Designing an antibody Fv against a chagasin domain protein

The surface that this binder covers is made of short strands and their adjoining loops. It offers exposed backbone and a hydrophobic run of proline, phenylalanine and isoleucine, bordered by polar and charged side chains. It belongs to the proteinase inhibitor I42 chagasin domain-containing protein from Flavobacteriaceae.

The target sequence, possibly a single domain of that protein: MLSIGLVTIGCGRPITKNDNGRIIELSEDDVFTIKLKEPVQSEYEWSIVSKNNHIKLTEPIIRNDTDISTEFTFEFKTVGTGEDFLKLVYTNGPFIKDSFELRVIVGTIGRIEANER

The starting Fv: VH: QVQLVQSGAEVKETGESLNISCKVSGNNFDSFWFSWVRQMPGNGLEWMGRIYPLNSKINYRPSFQGHVTISADKSTSTAYLQWRSLKASDTAMYYCARTPLYIVGEDFENGGIFIWGQGTMVTVSS VL: EIVMTQSPLTLPVTPGAPASISCRSSQSLVNVDGITVLDWYLQKPGQSPQLLIYLASNRGSGVPDRFSGSGSGTDFTLKISRVEAEDVGVYYCMQFLKLSDFGQGTRLEIK

A model of the two together, with the target as the first chain:
């Protein structure tokens, strides 16, 4: 039984740490962006640790450093119907500082526009 | 409880390929880093590289980059060290070891478990 | 590529006496979180290495309290308060900050 949740993320708005643990519902061939912002830390990086069958990166993970922060950008595209439990970790070798989780449901019923007609 | 059981001793010739294994008993194989360590006869320990099976991230010591391949198979809970073409200087004891994970901001009460395999002796002649 | 230098390379000790092994690194082993990323291992004759001390000063599970580690930055010490016959073997320090490097080893011998 599919659970249809309300997607509060508008078209083109990136997913951030505030969306940790949420469920998003997308159609095939949709794209979405995750942006994770950290204090400047040259030794730590965000990486994908989940096995995903229904989403894939469209380009290499983008790291953007400023004087006060580092931002990691993940660009995904949905591939085929199904469900992925996406998990990212913020690590430096054996040290883990943070994690991010997102349940991604990919359906065939067209685009999910829970907030729109 | 957790054990790292390595494949048996190997006697090989220069130029042959080799794949040695490290099978991990217990849970959460893919959630730990695994290292390979070389000990040449009469010498000390030398770190070769490591793998994080959960996402297949691999780090090599530069001197081993391109000479060996580190891999893992999550379905069998097994880490591998592979040579495409052995050299006589590859004669050594090879250990696998599980590296602890440390959650920053938490006490490290159980972070000191660094479990070693029994070793695999590789002898490369001629 | 952190050079790890141990001293002495051979340490003969009378049973019951204290022992001290030095390890020096070519650069600081303190990571961005303030954690000193240095371990000590013992390899007894004919055996795999075993963990003694992790993160400079924490005893591994089952390690007797006669073993202690100290130091920060680039200078580290492993101490054995009273050496026993079972302590014979080669002691290694190891950094895990940037990839990993072992020291040359210190062979502890009973005399």
């Amino acid at each position: 039984m599919l659970s249809i949740g309300l997607v509060t993320i508008g078209c083109g708005r990136p997913i951030t740490k505030n969306d940790n643990g949420r469920i998003i519902e997308l159609s095939e061939d949709d794209v979405f962006t995750i942006k994770l912002k950290e204090p400047v830390q040259s030794e730590y990086e965000w990486s994908i640790v989940s096995k995903n069958n229904h989403i894939k990166l469209t380009e290499p993970i983008i790291r953007n450093d400023t004087d006060i922060s580092t931002e990691f950008t993940f660009e995904f595209k949905t591939v085929g119907t199904g469900e992925d439990f996406l998990k990212l970790v913020y690590t430096n070798g054996p040290f883990i500082k943070d994690s991010f989780e997102l349940r991604v449901i990919v359906g065939t019923i067209g685009r999910i526009e829970a907030n729109e007609r | 409880q957790v054990q790292l059981v390595q494949s048996g001793a190997e006697v090989k010739e220069t130029g042959e390929s080799l794949n040695i294994s490290c099978k991990v008993s217990g849970n959460n194989f893919d959630s730990f880093w695994f290292s390979w360590v070389r000990q040449m006869p009469g010498n000390g320990l030398e770190w070769m590289g490591r793998i994080y099976p959960l996402n297949s991230k691999i780090n090599y010591r530069p001197s081993f980059q391109g000479h060996v391949t580190i891999s893992a198979d999550k379905s069998t809970s097994t880490a591998y060290l592979q040579w495409r073409s052995l050299k006589a200087s590859d004669t050594a004891m090879y250990y696998c070891a599980r590296t602890p994970l440390y959650i920053v901001g938490e006490d490290f009460e159980n972070g000191g478990i660094f479990i070693w395999g029994q070793g695999t002796m590789v002898t490369v002649s001629s | 590529e952190i050079v790890m230098t141990q001293s002495p390379l051979t340490l003969p000790v009378t049973p019951g006496a204290p022992a001290s092994i030095s390890c020096r690194s070519s650069q600081s082993l303190v990571n961005v979180d303030g954690i000193t990323v240095l371990d000590w291992y013992l390899q007894k004759p004919g055996q795999s290495p075993q963990l003694l001390i992790y993160l400079a000063s924490n005893r591994g599970s089952g390690v007797p309290d006669r073993f202690s580690g100290s130091g920060s930055g680039t200078d580290f010490t492993l101490k054995i308060s009273r050496v026993e016959a079972e302590d014979v073997g080669v002691y290694y320090c190891m950094q895990f900050l940037k990839l990993s490097d072992f020291g040359q080893g210190t062979r502890l011998e009973i005399k």

All the structures and outcomes here are predictions, and none has been checked by experiment. Binder residues carry H: for the heavy chain or L: for the light chain, and target residues have no prefix. Numbering runs sequentially along each chain.

At the start, CDR-H3 lies along P94 to K97, pairing its backbone with the target's. H:W33 meets G93, H:L54 rests on V49, and H:K57 forms a salt bridge with E45. The light chain covers E43, Y44, P94, F95 and K97. Each candidate is made from the best design so far, called the baseline, and is compared with it.

The first candidate carries H:S31D in CDR-H1, where the serine has no lasting contact with the target. What this substitution produces is tighter predicted binding, and it enters the baseline. The aspartate makes no lasting contact either, although H:I103 now leans on I96. An indirect effect is possible, but the contacts give no clear explanation.

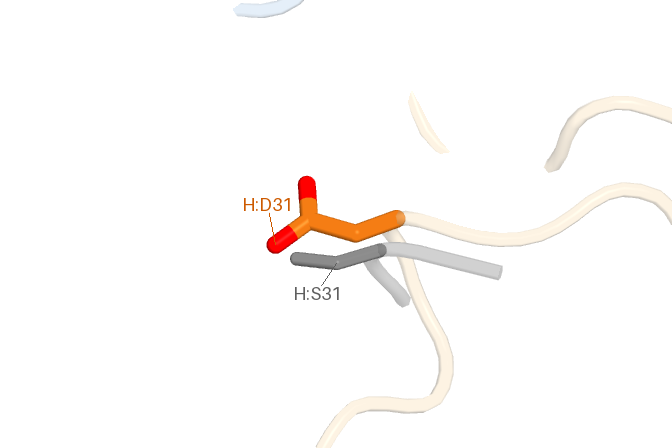
Close-up of H:S31D, with the old side chain in gray and the new in orange; target residues, blue in other close-ups, are too distant to be drawn. Dashes in these pictures mark polar contacts in a single prediction; only those that persist from model to model count as bonds in the text.

H:Y102A removes a CDR-H3 ring that lies against P94 and F95, at a residue whose backbone hydrogen-bonds to P94 and I96. After this substitution, the binder is predicted to bind far more loosely, and the baseline stands. No reliable bound structure emerges. Alanine has the same backbone groups, so the ring is probably needed to cover the hydrophobic patch and hold those groups in register.

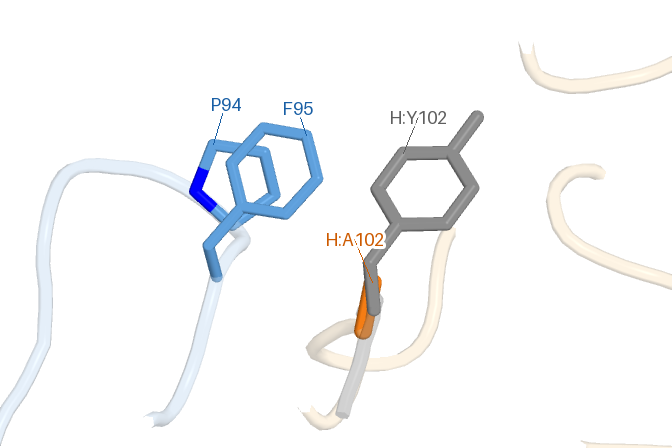
H:Y102A beside target residues P94 and F95.

H:P100R puts a long, positive side chain in place of a CDR-H3 proline that only grazes P94. The substitution is predicted to disfavor binding strongly and is dropped. The binder can no longer be placed on the target with confidence. Proline restricts the backbone, so its value may lie in shaping the loop just ahead of the contacting residues.

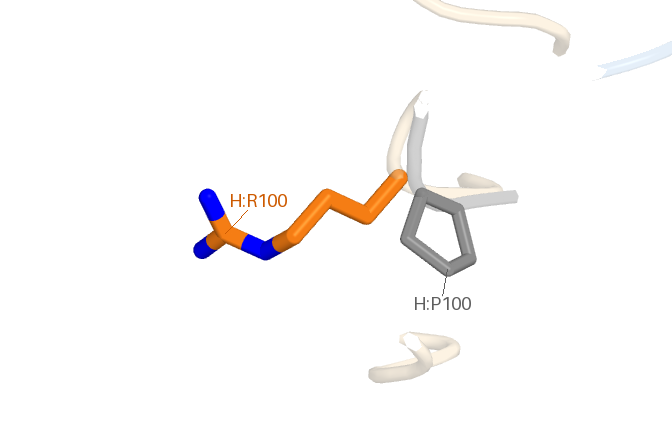
H:P100R, with no target residue near enough to be drawn.

H:P100K replaces the same proline, at the fringe of P94, with lysine. The modelled result is weaker binding, so the proline stays. Lysine also just brushes P94, and H:F108 gains contact with F95, but H:W33 loses its hydrogen bond and packing with G93, and H:N55 loses its hydrogen bond to S47. These changes in other loops fit a structural role for the proline, though both replacements also bring bulk and positive charge.

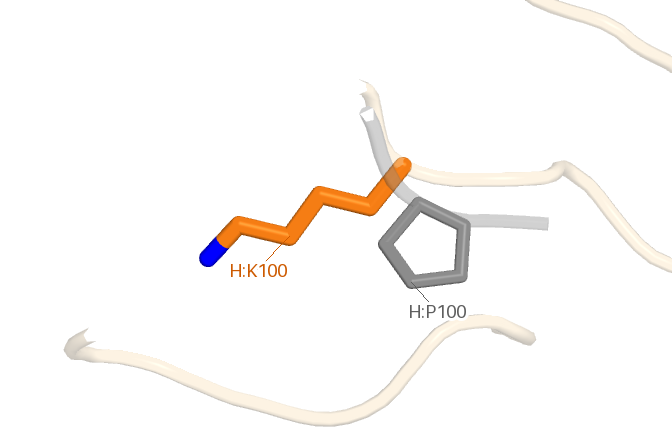
H:P100K, with no target residue within drawing range.

H:V104E introduces a carboxylate in CDR-H3, where valine nestles against F95 and K97 and shares a backbone hydrogen bond with I96. After the change, the binder is expected to hold less tightly, and valine is retained. Glutamate keeps the backbone bond and touches K97 without forming a salt bridge, but it loses F95. That lost hydrophobic packing probably outweighs a contact gained between H:L101 and I96.

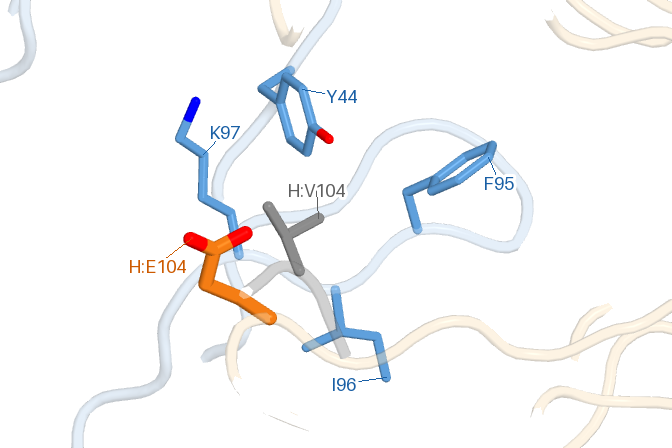
H:V104E among target residues Y44, F95, I96 and K97.

In CDR-L1, L:N31D gives a negative charge to a position that lightly touches F95. This substitution disfavors binding in the model and is set aside. The aspartate skims Y44 instead, and L:D33 stops packing against Y44, while H:L101 gains contact with I96. Repulsion between the neighboring aspartates may unsettle the loop.

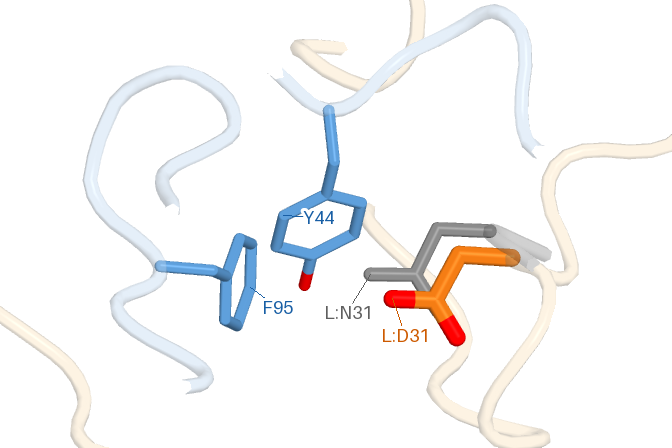
L:N31D near target residues Y44 and F95.

H:V104N puts a neutral amide in place of the valine that contacts F95 and K97 and pairs with the I96 backbone. What it produces is much weaker predicted binding, and the baseline is unchanged. There is no dependable complex to inspect. Since charged and neutral polar residues both do worse, the position seems to need a hydrophobic side chain, perhaps helped by valine's preference for an extended backbone.

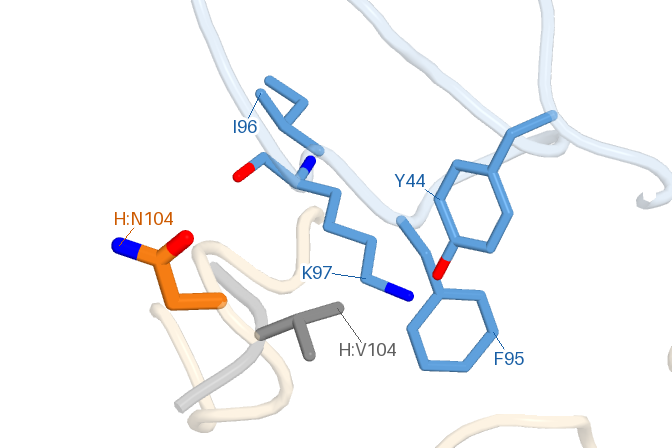
H:V104N among target residues Y44, F95, I96 and K97.

H:F114H changes a phenylalanine near the end of CDR-H3 that makes no persistent contact with the target. After this substitution, the binder is predicted to hold the target more tightly, and the histidine is carried forward with H:D31. It too stays off the target, so the contacts do not explain the gain. A smaller, more polar ring might suit the base of the loop.

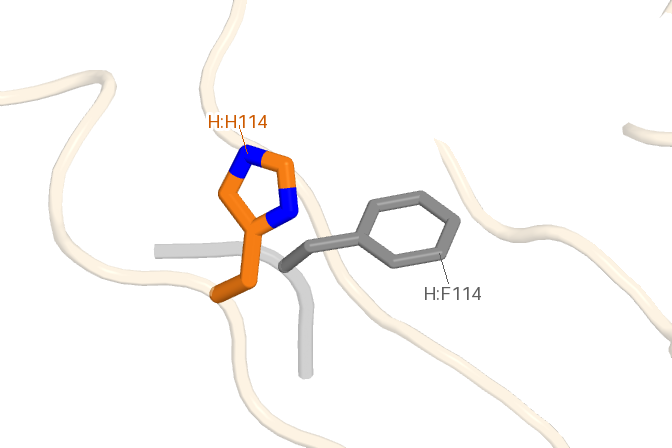
H:F114H, with no target residue close enough to appear.

H:Y102F takes only the hydroxyl from the tyrosine that covers P94 and F95 and bonds to the backbone of P94 and I96. The substitution is computed to disfavor binding and is not kept. Phenylalanine preserves all of those contacts, which leaves the loss unexplained. It costs less than alanine did, suggesting that the ring does much of the work and the hydroxyl adds something subtler.

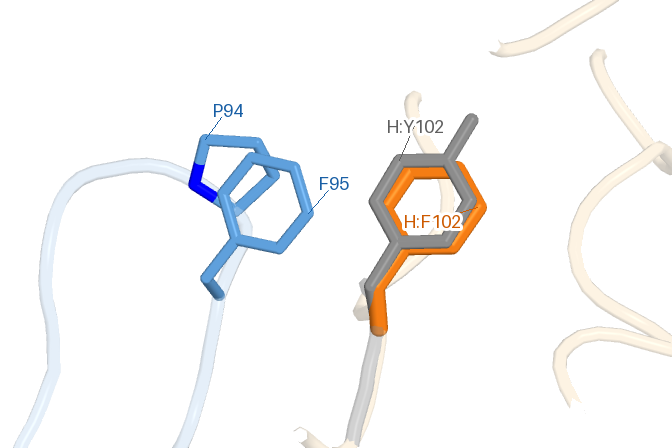
H:Y102F beside target residues P94 and F95.

H:Y102S keeps a hydroxyl but gives up the ring that rests on P94 and F95. The predicted result is far weaker binding, so tyrosine remains. As with alanine, no trustworthy bound arrangement is found. A hydroxyl on a short side chain apparently cannot stand in for a broad aromatic surface.

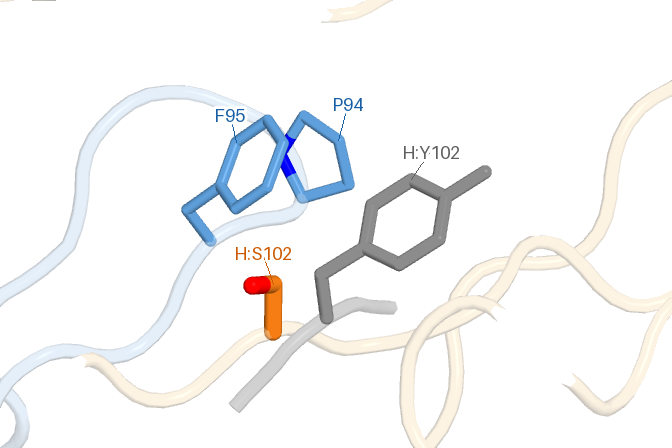
H:Y102S beside target residues P94 and F95.

H:W33S shrinks a CDR-H1 tryptophan that, in the current baseline, sits against P94. After this substitution, the binder is expected to bind more tightly, and serine joins the baseline. It has no steady contact with the target, so no new interaction accounts for the gain. Other binder residues already surround P94, and the bulky indole may have crowded them. A residue can touch the target without being the best choice for its position.

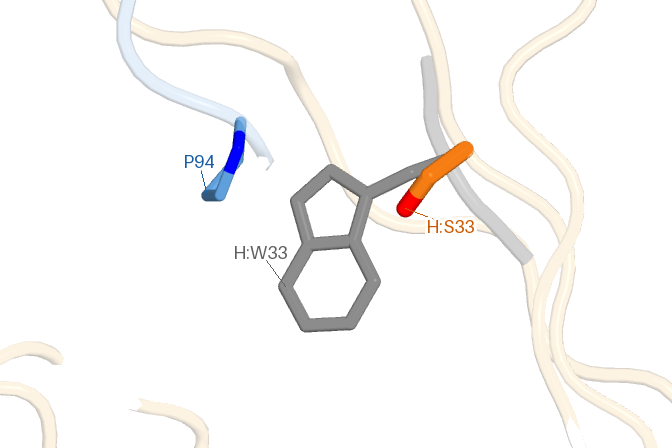
H:W33S near target residue P94.

In CDR-H2, H:K57R exchanges the lysine that forms a salt bridge with E45 for arginine. The substitution has a neutral influence on predicted binding, and the baseline keeps lysine. Arginine makes the same bridge, which suggests that the positive charge matters more than the shape of the group carrying it.

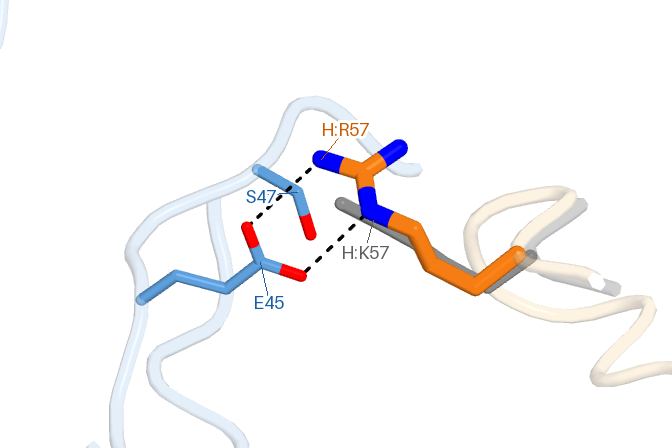
H:K57R with target residues E45 and S47.

H:Y52R replaces a CDR-H2 tyrosine that lies over G93 and P94. What this produces in the model is much weaker binding, and the candidate is discarded. Its placement on the target is uncertain. Glycine and proline offer a surface that a flat ring can cover but no countercharge, so arginine is probably costly to bury there.

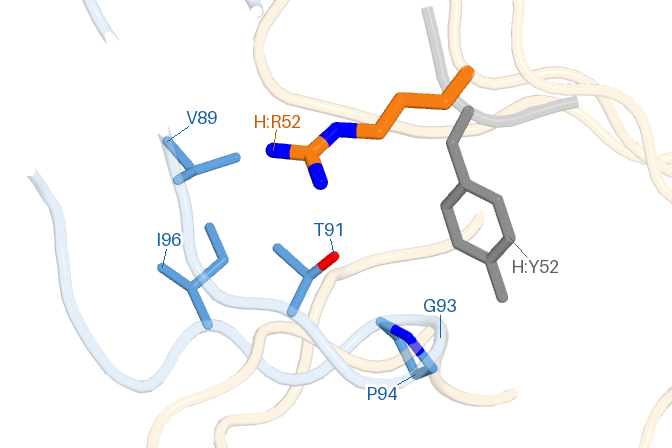
H:Y52R, laid onto the earlier design's pose, with target residues V89, T91, G93, P94 and I96.

H:N55P, also in CDR-H2, replaces an asparagine that hydrogen-bonds to S47 and T91. After this substitution, the binder is expected to attach more loosely, and asparagine stays. Proline settles against V49 but makes neither bond. The new packing seems too little to repay the lost polar contacts, and proline may also distort the loop.

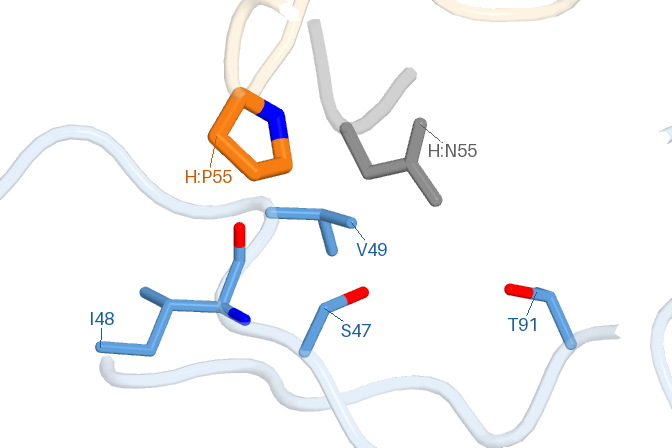
H:N55P with target residues S47, I48, V49 and T91.

H:Y52L trades the ring over G93 and P94 for an aliphatic side chain. The substitution is predicted to disfavor binding and is not adopted. Leucine hardly reaches G93 and loses P94, while H:N55 gains packing against S47 but gives up its hydrogen bond to T91. The penalty is milder than with arginine, so hydrophobicity probably helps, but the reach and flat shape of tyrosine appear to matter too.

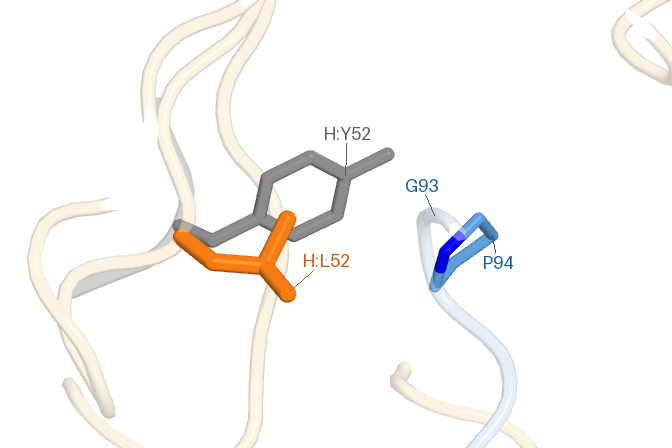
H:Y52L beside target residues G93 and P94.

H:I103L moves the branch point of a CDR-H3 side chain that, in this baseline, only glances off I96. What it produces is essentially unaltered predicted binding, and isoleucine is retained. Leucine fits more closely against I96, a reminder that added contact need not bring added benefit.

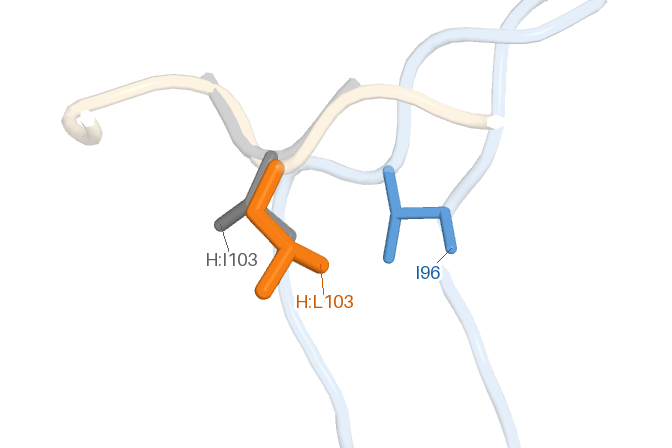
H:I103L beside target residue I96.

The best design overall carries H:S31D, H:F114H and H:W33S. It is predicted to bind far better than the starting Fv, and its interface is modelled with confidence.

Its sequence: VH: QVQLVQSGAEVKETGESLNISCKVSGNNFDDFSFSWVRQMPGNGLEWMGRIYPLNSKINYRPSFQGHVTISADKSTSTAYLQWRSLKASDTAMYYCARTPLYIVGEDFENGGIHIWGQGTMVTVSS VL: EIVMTQSPLTLPVTPGAPASISCRSSQSLVNVDGITVLDWYLQKPGQSPQLLIYLASNRGSGVPDRFSGSGSGTDFTLKISRVEAEDVGVYYCMQFLKLSDFGQGTRLEIK

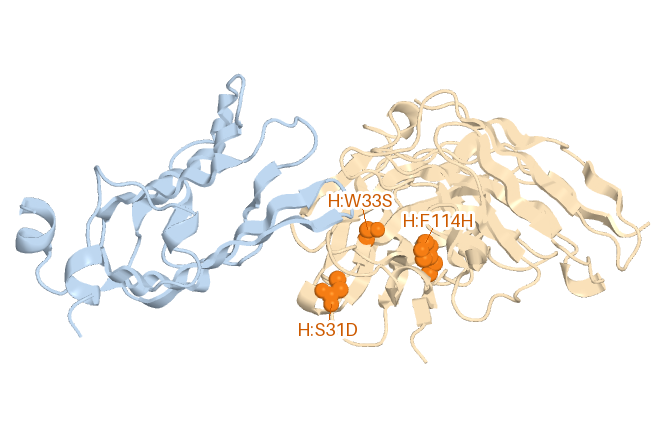
The whole final complex, with the target in pale blue, the binder in pale orange, and the side chains changed by H:S31D, H:W33S and H:F114H as orange spheres.

The predictions favor a binder that pairs with the target's backbone at P94 and I96 and surrounds G93 to K97 with aromatic and aliphatic side chains. They prefer tyrosine at H:102 and H:52, the small hydrophobic valine at H:104, and proline at H:100, probably for loop shape. H:L101, L:I35, L:V37 and L:F96 complete this cover, with H:L54 on V49 and V89 and L:V32 on E43 and Y44, although no candidate tests these positions.

Around that core, the favored design matches polar groups: H:N55 hydrogen-bonds to S47 and T91, lysine or arginine at H:57 pairs with E45, and L:D33, also untested, engages Y44 and K97. The substitutions to avoid are those that remove either tyrosine ring, make H:104 polar, put a long positive residue at H:100, sacrifice the hydrogen bonds of H:55, or add an acid at L:31. The predicted gains come from polar residues with no steady target contact, namely aspartate at H:31, serine at H:33 and histidine at H:114, with the central contacts left intact.